The target is a LuxR C-terminal-related transcriptional regulator from Streptomyces.

Target sequence: MTTCLVWVAGTLVRIAGDVGDLRSAGALVGEAAAVLALVPPQPGRTAPPAPQPLTQCQLIVLHQLQQEVPLREIADGLYVSVNTVKSHVRAVYRKLGVSSRAEAVRRARVLGLV

Starting antibody Fv, numbered sequentially along each chain: VH: QVQLQQSGPELVRPGASVKMSCKASGYTFTDYGMHWVKQRPGQALEWIGMIDPDSGKTTLNQKFRGKATLNVDKSSNTAYMQLSSLTSEDSAVYYCARPKTNAFYWGQGTTLTVSS VL: DIQMTQSPASLSASVGETVTITCRASENINFFLTWYQQKQGKSPQLLVYNANNLAEGVPSRFSGSGSGTQFSLKINSLQPEDFGGYFCQHHHGLVATFGGGTKLEVK

Structure prediction before any mutation:
Amino acid sequence: MTTCLVWVAGTLVRIAGDVGDLRSAGALVGEAAAVLALVPPQPGRTAPPAPQPLTQCQLIVLHQLQQEVPLREIADGLYVSVNTVKSHVRAVYRKLGVSSRAEAVRRARVLGLV
Amino acid sequence: QVQLQQSGPELVRPGASVKMSCKASGYTFTDYGMHWVKQRPGQALEWIGMIDPDSGKTTLNQKFRGKATLNVDKSSNTAYMQLSSLTSEDSAVYYCARPKTNAFYWGQGTTLTVSS
Amino acid sequence: DIQMTQSPASLSASVGETVTITCRASENINFFLTWYQQKQGKSPQLLVYNANNLAEGVPSRFSGSGSGTQFSLKINSLQPEDFGGYFCQHHHGLVATFGGGTKLEVK
Repeated sequence: MTTCLVWVAGTLVRIAGDVGDLRSAGALVGEAAAVLALVPPQPGRTAPPAPQPLTQCQLIVLHQLQQEVPLREIADGLYVSVNTVKSHVRAVYRKLGVSSRAEAVRRARVLGLV
Repeated sequence: QVQLQQSGPELVRPGASVKMSCKASGYTFTDYGMHWVKQRPGQALEWIGMIDPDSGKTTLNQKFRGKATLNVDKSSNTAYMQLSSLTSEDSAVYYCARPKTNAFYWGQGTTLTVSS
Repeated sequence: DIQMTQSPASLSASVGETVTITCRASENINFFLTWYQQKQGKSPQLLVYNANNLAEGVPSRFSGSGSGTQFSLKINSLQPEDFGGYFCQHHHGLVATFGGGTKLEVK
């Protein structure tokens, strides 16, 4: 599975970053490169990617963002903390490529997510 | 009630162009994208593309670039699709659809017959 | 592009039987899978959205399940009006892709 090989290589690089011995770090980077060489070439997708999929919780929060109420009220209605809602909102904004609640709701509707 | 009312059947000759319409009602037209889908008899559906009615921005399936053109008229809440350089392969039922909750809500379809 | 593989393409069953139709996605699509019924000559009718949510007015003998890459539509105790076409759709964002369809025929 290509994802597993990339994960292993990334793990080796992270370990190399934590090792205080330059010789050992270099060896780990070399092994990461060898692991990545086993990954089949992926067709390049230089075009902008499609929107990342939302989780079920993120979709629930996105539906609630359509109401013109404060995030605290949304959190109360979902029986979670405001910080939990804010975390989901931040993830929704990132995945939709937007920076405001109005933009998120607009984008969600255009894409038919809500 | 949300409704997508499509224009009537078209019978055209090869090489011609056709423009079909999809009139939306029961919701704010510019809030939701409008999709177009092709279905030949006995075959699976093919996604043609979508248009954002507020901005006019379109996204087309590569297969339909140069074949299909999507437009809207915001004042009449109507989406349009033009198909050019028609061949018998373009004979199909064409649907418009409004996306909501990751699903499509479909018009009744427009039958296009391209006949020599 | 995400490909949807639907099976079986054709299925014969009797009234009162339970049938299952499946769709497989070429990559993880989370739960963003929709099921439609389409009678010959008619537009698609929504059955299930987001994998397992039954649409308004759809009988409870229909149910959807699955996530990731494997999804199923189950029809318990088939009724005469259930015979016809069925297909799945993946849509989350811009592009939509469709399964090849299943023709459900009376035995």

Every structure and binding outcome here comes from computation, not experiment.

Problem: Heavy-chain Lys100 grazes the target's Gly112 and Val114. What would you expect with arginine in its place?

Solution: Expect much weaker binding. No reliable complex is predicted, and the starting design remains the template. The charge is unchanged, so arginine's larger head may be at fault, though lysine's faint contacts offer little explanation.

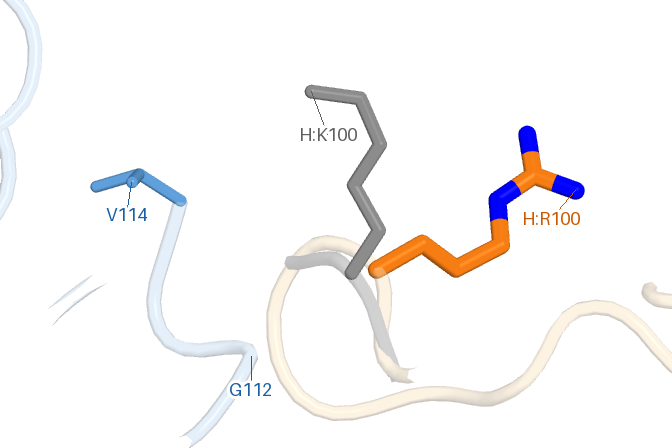
Arginine in place of heavy-chain Lys100 near target Gly112 and Val114, with the old side chain gray, the new one orange and the target blue. These views use one predicted model apiece and draw its polar contacts as dashes; the discussion ignores those that don't recur across predictions.

Problem: Suppose the template acquires tyrosine in place of heavy-chain Pro99, methionine in place of light-chain Asn50 and phenylalanine in place of light-chain Gly93. The proline rests on target Leu111 and Gly112, the asparagine brushes Leu59, and the glycine brushes Leu111 and Leu113. Which way does binding move?

Solution: Sharply downward, by prediction, so the template stays. The antibody finds no convincing placement. Two new rings may crowd the target's tail, but no single substitution can be blamed.

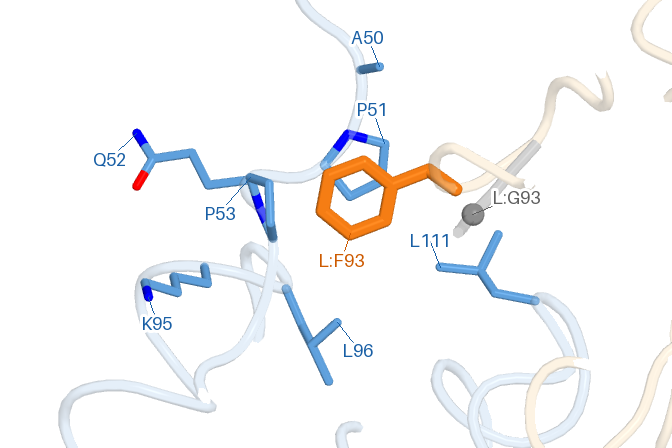
Phenylalanine in place of light-chain Gly93, with target Ala50 to Pro53, Lys95, Leu96 and Leu111.

Problem: Heavy-chain Thr101 shares a backbone hydrogen bond with target Gly112. Evaluate asparagine in its place: better binder, worse or equivalent?

Solution: A better predicted binder, and the new template. Asn101 keeps that bond, adds a backbone bond to target Val114 and hydrogen-bonds to His63. Its amide reaches farther than threonine's hydroxyl, probably enough to engage the histidine.

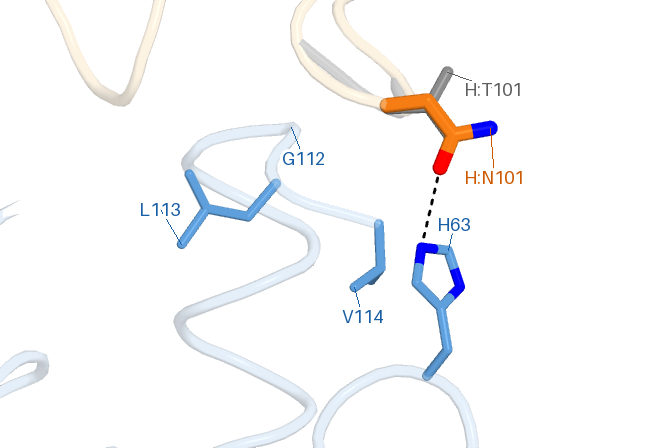
Asparagine in place of heavy-chain Thr101, with target His63 and Gly112 to Val114.

Problem: Heavy-chain Tyr32 lies against target Arg109. What would you expect with aspartate in its place?

Solution: Expect weaker binding; the template stands. Asp32 only skims target Arg109 and Val110, forming no salt bridge. A broad ring apparently serves this arginine better than an opposite charge on a short side chain.

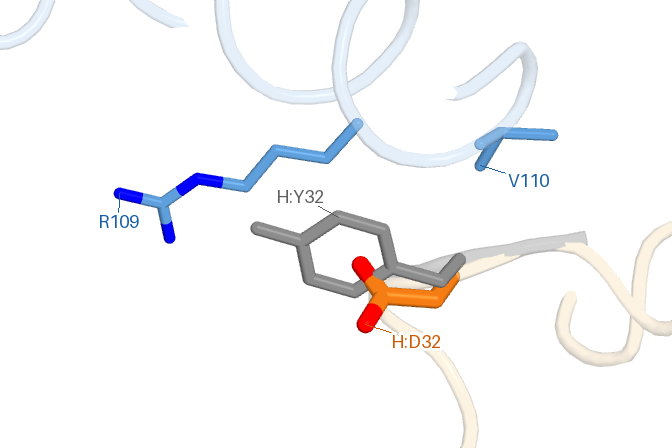
Aspartate in place of heavy-chain Tyr32, with target Arg109 and Val110.

Problem: Imagine glutamate in place of heavy-chain Asp52, and tyrosine in place of both light-chain Phe32 and Leu94. The aspartate pairs with target Arg106 and touches Val110, the phenylalanine now just grazes Pro53, Leu54 and Leu59, and the leucine meets Leu111. Where does binding go?

Solution: Upward in the prediction, and all three substitutions enter the template. Glu52 keeps target Val110 but bridges to Arg107 instead. Light-chain Tyr32 hydrogen-bonds to the target's Leu54 backbone, while Tyr94 retains Leu111 and bonds to Arg107. These polar links plausibly outweigh a new repulsion between heavy-chain Lys57 and target Arg107, though their individual shares are unknown.

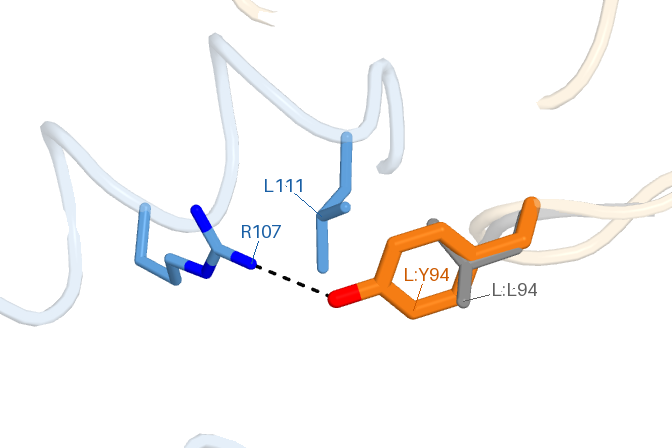
Tyrosine in place of light-chain Leu94, with target Arg107 and Leu111.

Problem: Heavy-chain Gly33 makes a backbone hydrogen bond with target Val110. Is isoleucine in its place better, worse or equivalent?

Solution: Far worse, as modelled, and it is dropped. Ile33 keeps the bond and presses against target Val110 and Leu111, but the antibody shifts. Heavy-chain Glu52 loses target Val110, and Asn101 loses His63. The branched side chain seems to wedge apart a close fit.

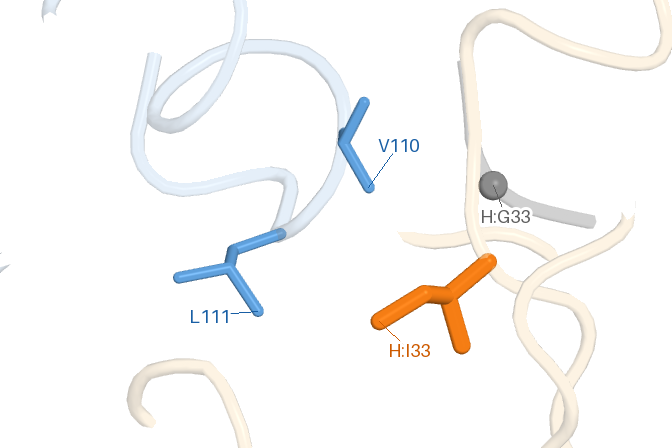
Isoleucine in place of heavy-chain Gly33, with target Val110 and Leu111.

Problem: Take glutamate in place of heavy-chain Asp31, alanine in place of heavy-chain Pro99, aspartate in place of light-chain Asn30 and leucine in place of light-chain His91. Asp31 bonds to the target's Val110 backbone and Pro99 rests on Leu111 and Gly112. Asn30 brushes target Pro53 and Leu54, and His91 brushes Leu111. What would you expect?

Solution: Expect stronger binding; this becomes the template. Glu31 keeps the backbone bond and adds a salt bridge to target Arg109. Ala99 and Asp30 make only faint contact, and Leu91 makes nothing lasting. The antibody resettles, bringing heavy-chain Asn102 against target Leu113. Either the bridge or the new seating could contribute.

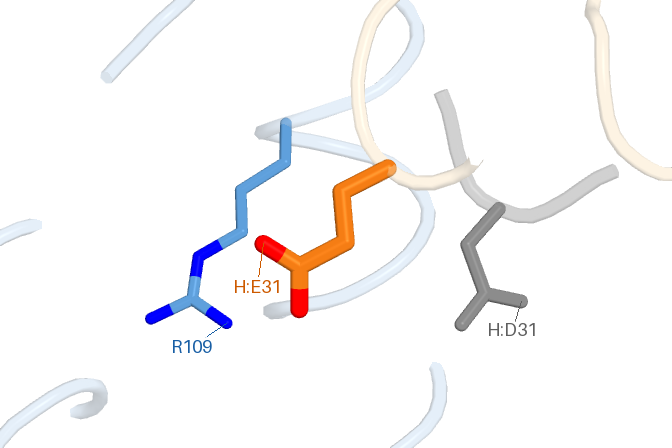
Glutamate in place of heavy-chain Asp31, with target Arg109.

Problem: Heavy-chain Lys57 sits near the similarly charged target Arg107. With arginine in its place, which way does binding move?

Solution: Predicted binding stays about flat, and lysine is kept. Arg57 reaches target Pro48 but remains close to Arg107, so any repulsion presumably persists.

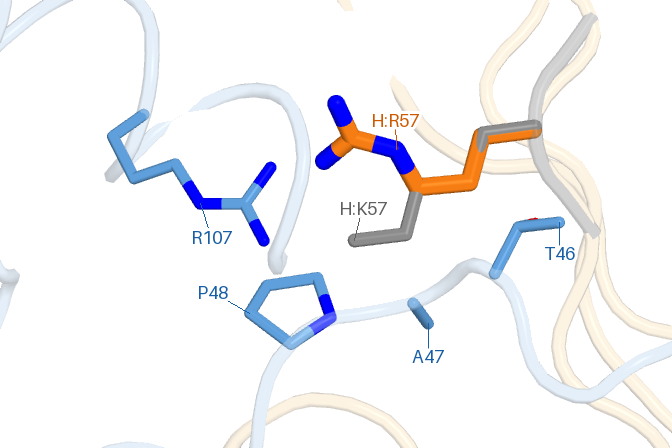
Arginine in place of heavy-chain Lys57, with target Thr46 to Pro48 and Arg107.

Problem: Heavy-chain Glu52 pairs with target Arg107 and touches Val110. Evaluate tyrosine in its place.

Solution: A far worse predicted binder, leaving the template unchanged. Tyr52 still meets target Val110, but the salt bridge is gone. This lone substitution suggests that the charge matters, although the ring's bulk may also hurt.

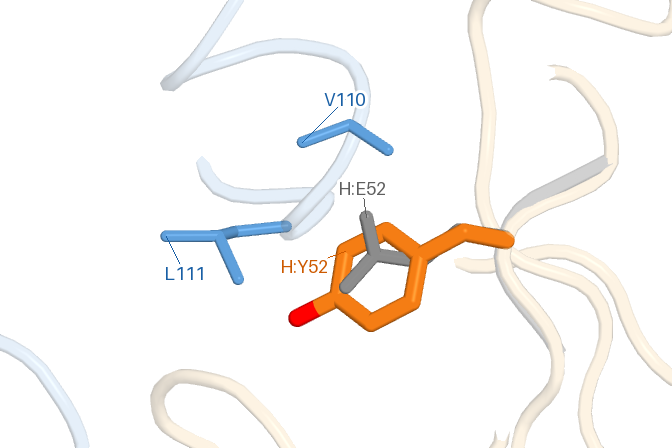
Tyrosine in place of heavy-chain Glu52, with target Val110 and Leu111.

Problem: The heavy chain takes aspartate in place of Glu52, threonine in place of Asn101 and isoleucine in place of Asn102. The first two engage target Arg107 and His63 respectively, while Asn102 bonds to the Gly112 backbone and touches Leu113. What would you expect?

Solution: Expect much weaker binding; nothing is carried forward. The backbone bonds survive and Ile102 preserves its predecessor's contacts, but Asp52 forms no salt bridge and Thr101 misses target His63. Light-chain His92 also loses target Leu113. Undoing two polar links likely explains much of the drop.

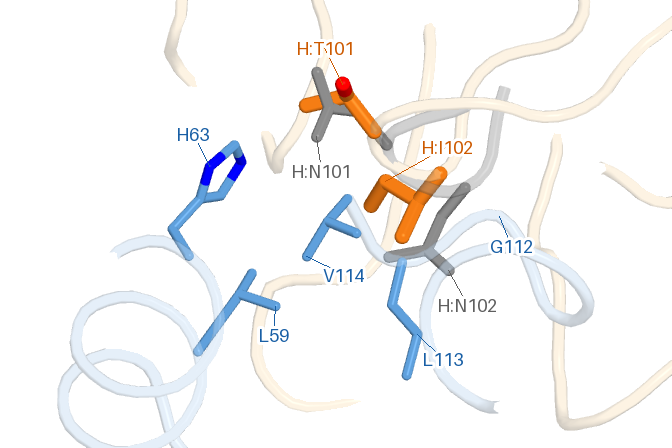
Threonine and isoleucine in place of heavy-chain Asn101 and Asn102, with target Leu59, His63 and Gly112 to Val114.

Problem: Suppose phenylalanine stands in place of heavy-chain Tyr32, which leans on target Arg109. Where does binding go?

Solution: Essentially nowhere, by computation, so tyrosine stays. Phe32 meets the arginine too, and light-chain Tyr94 picks up target Pro48. Together with the aspartate result, this suggests that the ring matters and the hydroxyl is dispensable.

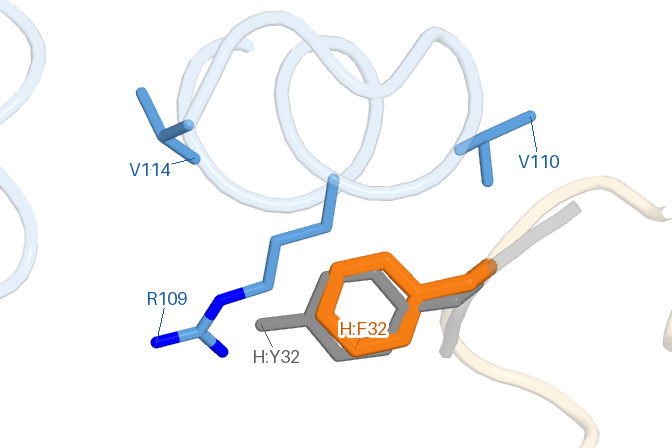
Phenylalanine in place of heavy-chain Tyr32, with target Arg109, Val110 and Val114.

Problem: Evaluate a heavy chain with valine in place of Met50, tyrosine in place of Asn101 and tryptophan in place of Asn102. The methionine grazes target Leu111, and the asparagines hold His63 and Gly112 to Val114. Better, worse or equivalent?

Solution: Far worse in the prediction, and the template holds. No dependable arrangement emerges. Two large rings may obstruct the close approach that backbone bonding requires, though the valine could contribute.

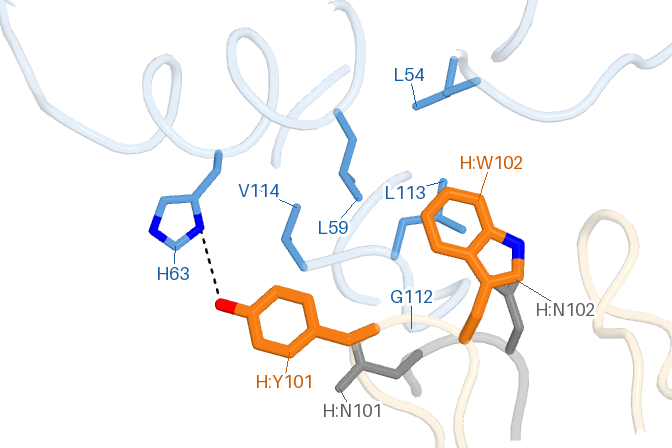
Tyrosine and tryptophan in place of heavy-chain Asn101 and Asn102, with target Leu54, Leu59, His63 and Gly112 to Val114.

Problem: Consider glutamine in place of heavy-chain Glu52, valine in place of heavy-chain Lys100, isoleucine in place of heavy-chain Asn102 and tyrosine in place of light-chain His92. Glu52 pairs with target Arg107, Lys100 and Asn102 border the target's tail, and His92 touches Pro53 and Leu113. What would you expect?

Solution: Expect much weaker binding; the design is set aside. Tyr92 spreads across target Pro51 to Pro53 and Leu113, bonding to the Gln52 and Leu54 backbones. Val100 and Ile102 change little in their contacts, but neutral Gln52 on the heavy chain loses the salt bridge. That loss may outweigh the added surface, although it is not isolated here.

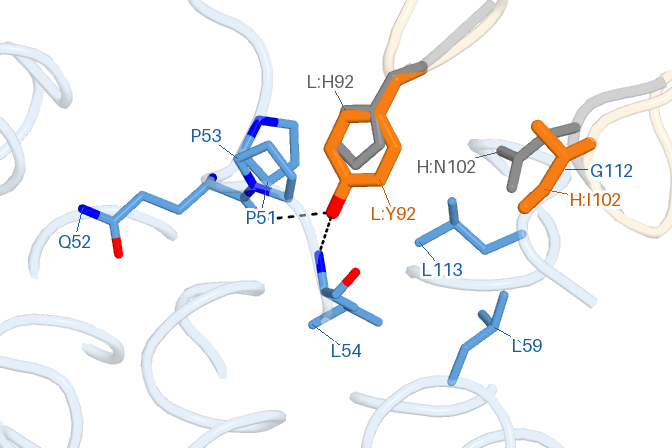
Tyrosine in place of light-chain His92 and isoleucine in place of heavy-chain Asn102, with target Pro51 to Leu54, Leu59, Gly112 and Leu113.

Problem: Heavy-chain Glu31 bridges to target Arg109 and bonds to the Val110 backbone. With aspartate in its place, which way does binding move?

Solution: It stays roughly level in the model, and glutamate remains. Asp31 keeps only the backbone bond, while light-chain Tyr32 gains target Pro53 and His92 bonds to the Pro51 backbone. Either these compensate or the bridge is worth little, so Glu31 alone probably does not explain the earlier gain.

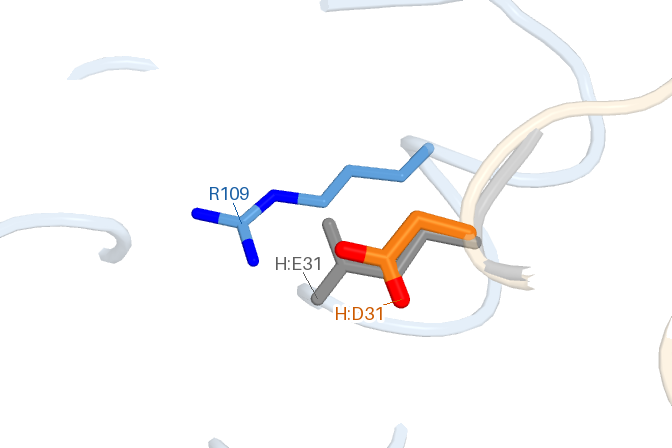
Aspartate in place of heavy-chain Glu31, with target Arg109.

Problem: Evaluate aspartate in place of heavy-chain Glu31, heavy-chain Glu52 and light-chain His92, with alanine in place of light-chain Tyr94. The glutamates pair with target Arg109 and Arg107, the histidine touches Pro53 and Leu113, and the tyrosine covers Leu111. Better, worse or equivalent?

Solution: A worse predicted binder; the template is retained. The antibody shifts, with heavy-chain Asp31 bridging to target Arg109, and Asp52 and Asp54 to Arg106. However, light-chain Asp92 has no stable contact and Ala94 hardly reaches target Leu111. Salt bridges apparently fail to make up for the lost packing.

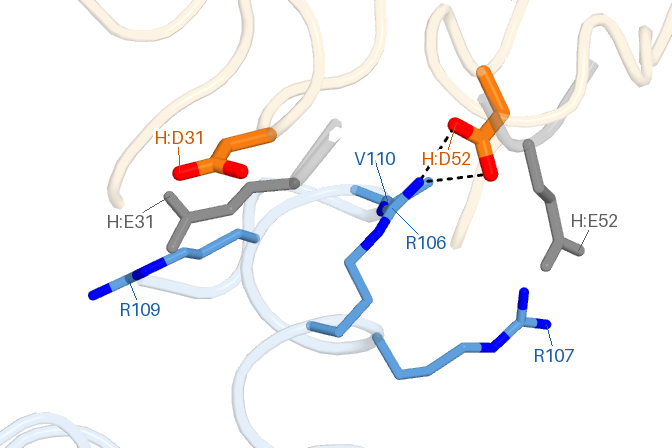
Aspartate in place of heavy-chain Glu31 and Glu52, with target Arg106, Arg107, Arg109 and Val110.

Problem: Take methionine in place of heavy-chain Glu31, arginine in place of heavy-chain Glu52, isoleucine in place of light-chain Asp30 and phenylalanine in place of light-chain Asn50. The glutamates pair with target Arg109 and Arg107, while the other two graze Pro53 and Leu59 respectively. What would you expect?

Solution: Expect much weaker binding; the template stays. Met31, Ile30 and Phe50 settle against target Arg109, Pro53 and Leu59, but both salt bridges vanish. The antibody moves, and heavy-chain Asn102 and light-chain His92 lose target Leu113. Putting a positive charge beside the target's arginines is a likely contributor.

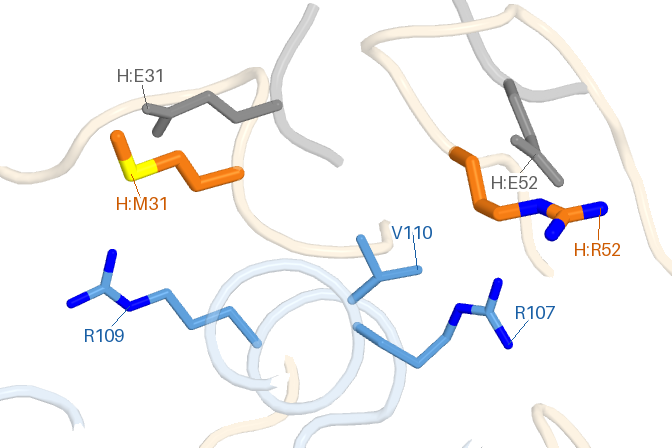
Methionine and arginine in place of heavy-chain Glu31 and Glu52, with target Arg107, Arg109 and Val110.

The best design carries heavy-chain Glu31, Glu52, Ala99 and Asn101, with light-chain Asp30, Tyr32, Leu91 and Tyr94. It is predicted to bind far better than the start, with moderate confidence in its interface.

Final sequence: VH: QVQLQQSGPELVRPGASVKMSCKASGYTFTEYGMHWVKQRPGQALEWIGMIEPDSGKTTLNQKFRGKATLNVDKSSNTAYMQLSSLTSEDSAVYYCARAKNNAFYWGQGTTLTVSS VL: DIQMTQSPASLSASVGETVTITCRASENIDFYLTWYQQKQGKSPQLLVYNANNLAEGVPSRFSGSGSGTQFSLKINSLQPEDFGGYFCQHLHGYVATFGGGTKLEVK

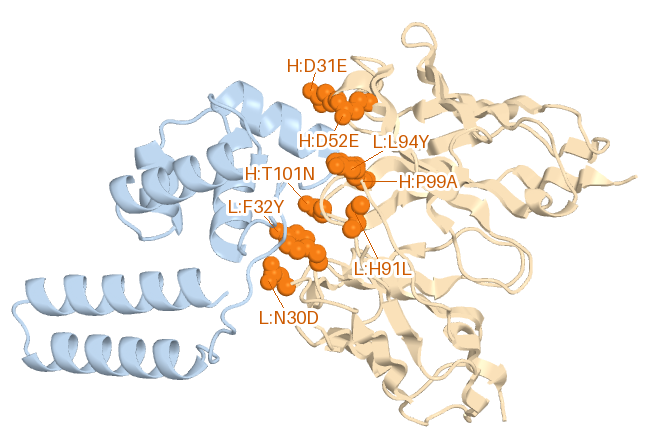
The final complex, with the target pale blue, the binder pale orange and the side chains changed from the start as orange spheres.

The predictions favor close backbone pairing with the target's Val110, Gly112 and Val114, supported by glycine at heavy-chain 33 and an asparagine at 101 that reaches target His63. For the target's arginines, they favor glutamate at heavy-chain 52 facing Arg107 and an aromatic ring at 32 against Arg109. Either acid serves at heavy-chain 31.

In the favored light chain, Phe31 covers target Thr55, Gln56 and Leu59, and Tyr32 bonds to the Leu54 backbone. His92 rests against target Pro53 and Leu113, and Tyr94 against Leu111.

The predictions disfavor bulk at heavy-chain 33, arginine at 100 and loss of the acid at 52. Less certainly, because these changes came in groups, they disfavor large rings at heavy-chain 99, 101 and 102 or light-chain 93, and small side chains at light-chain 92 and 94.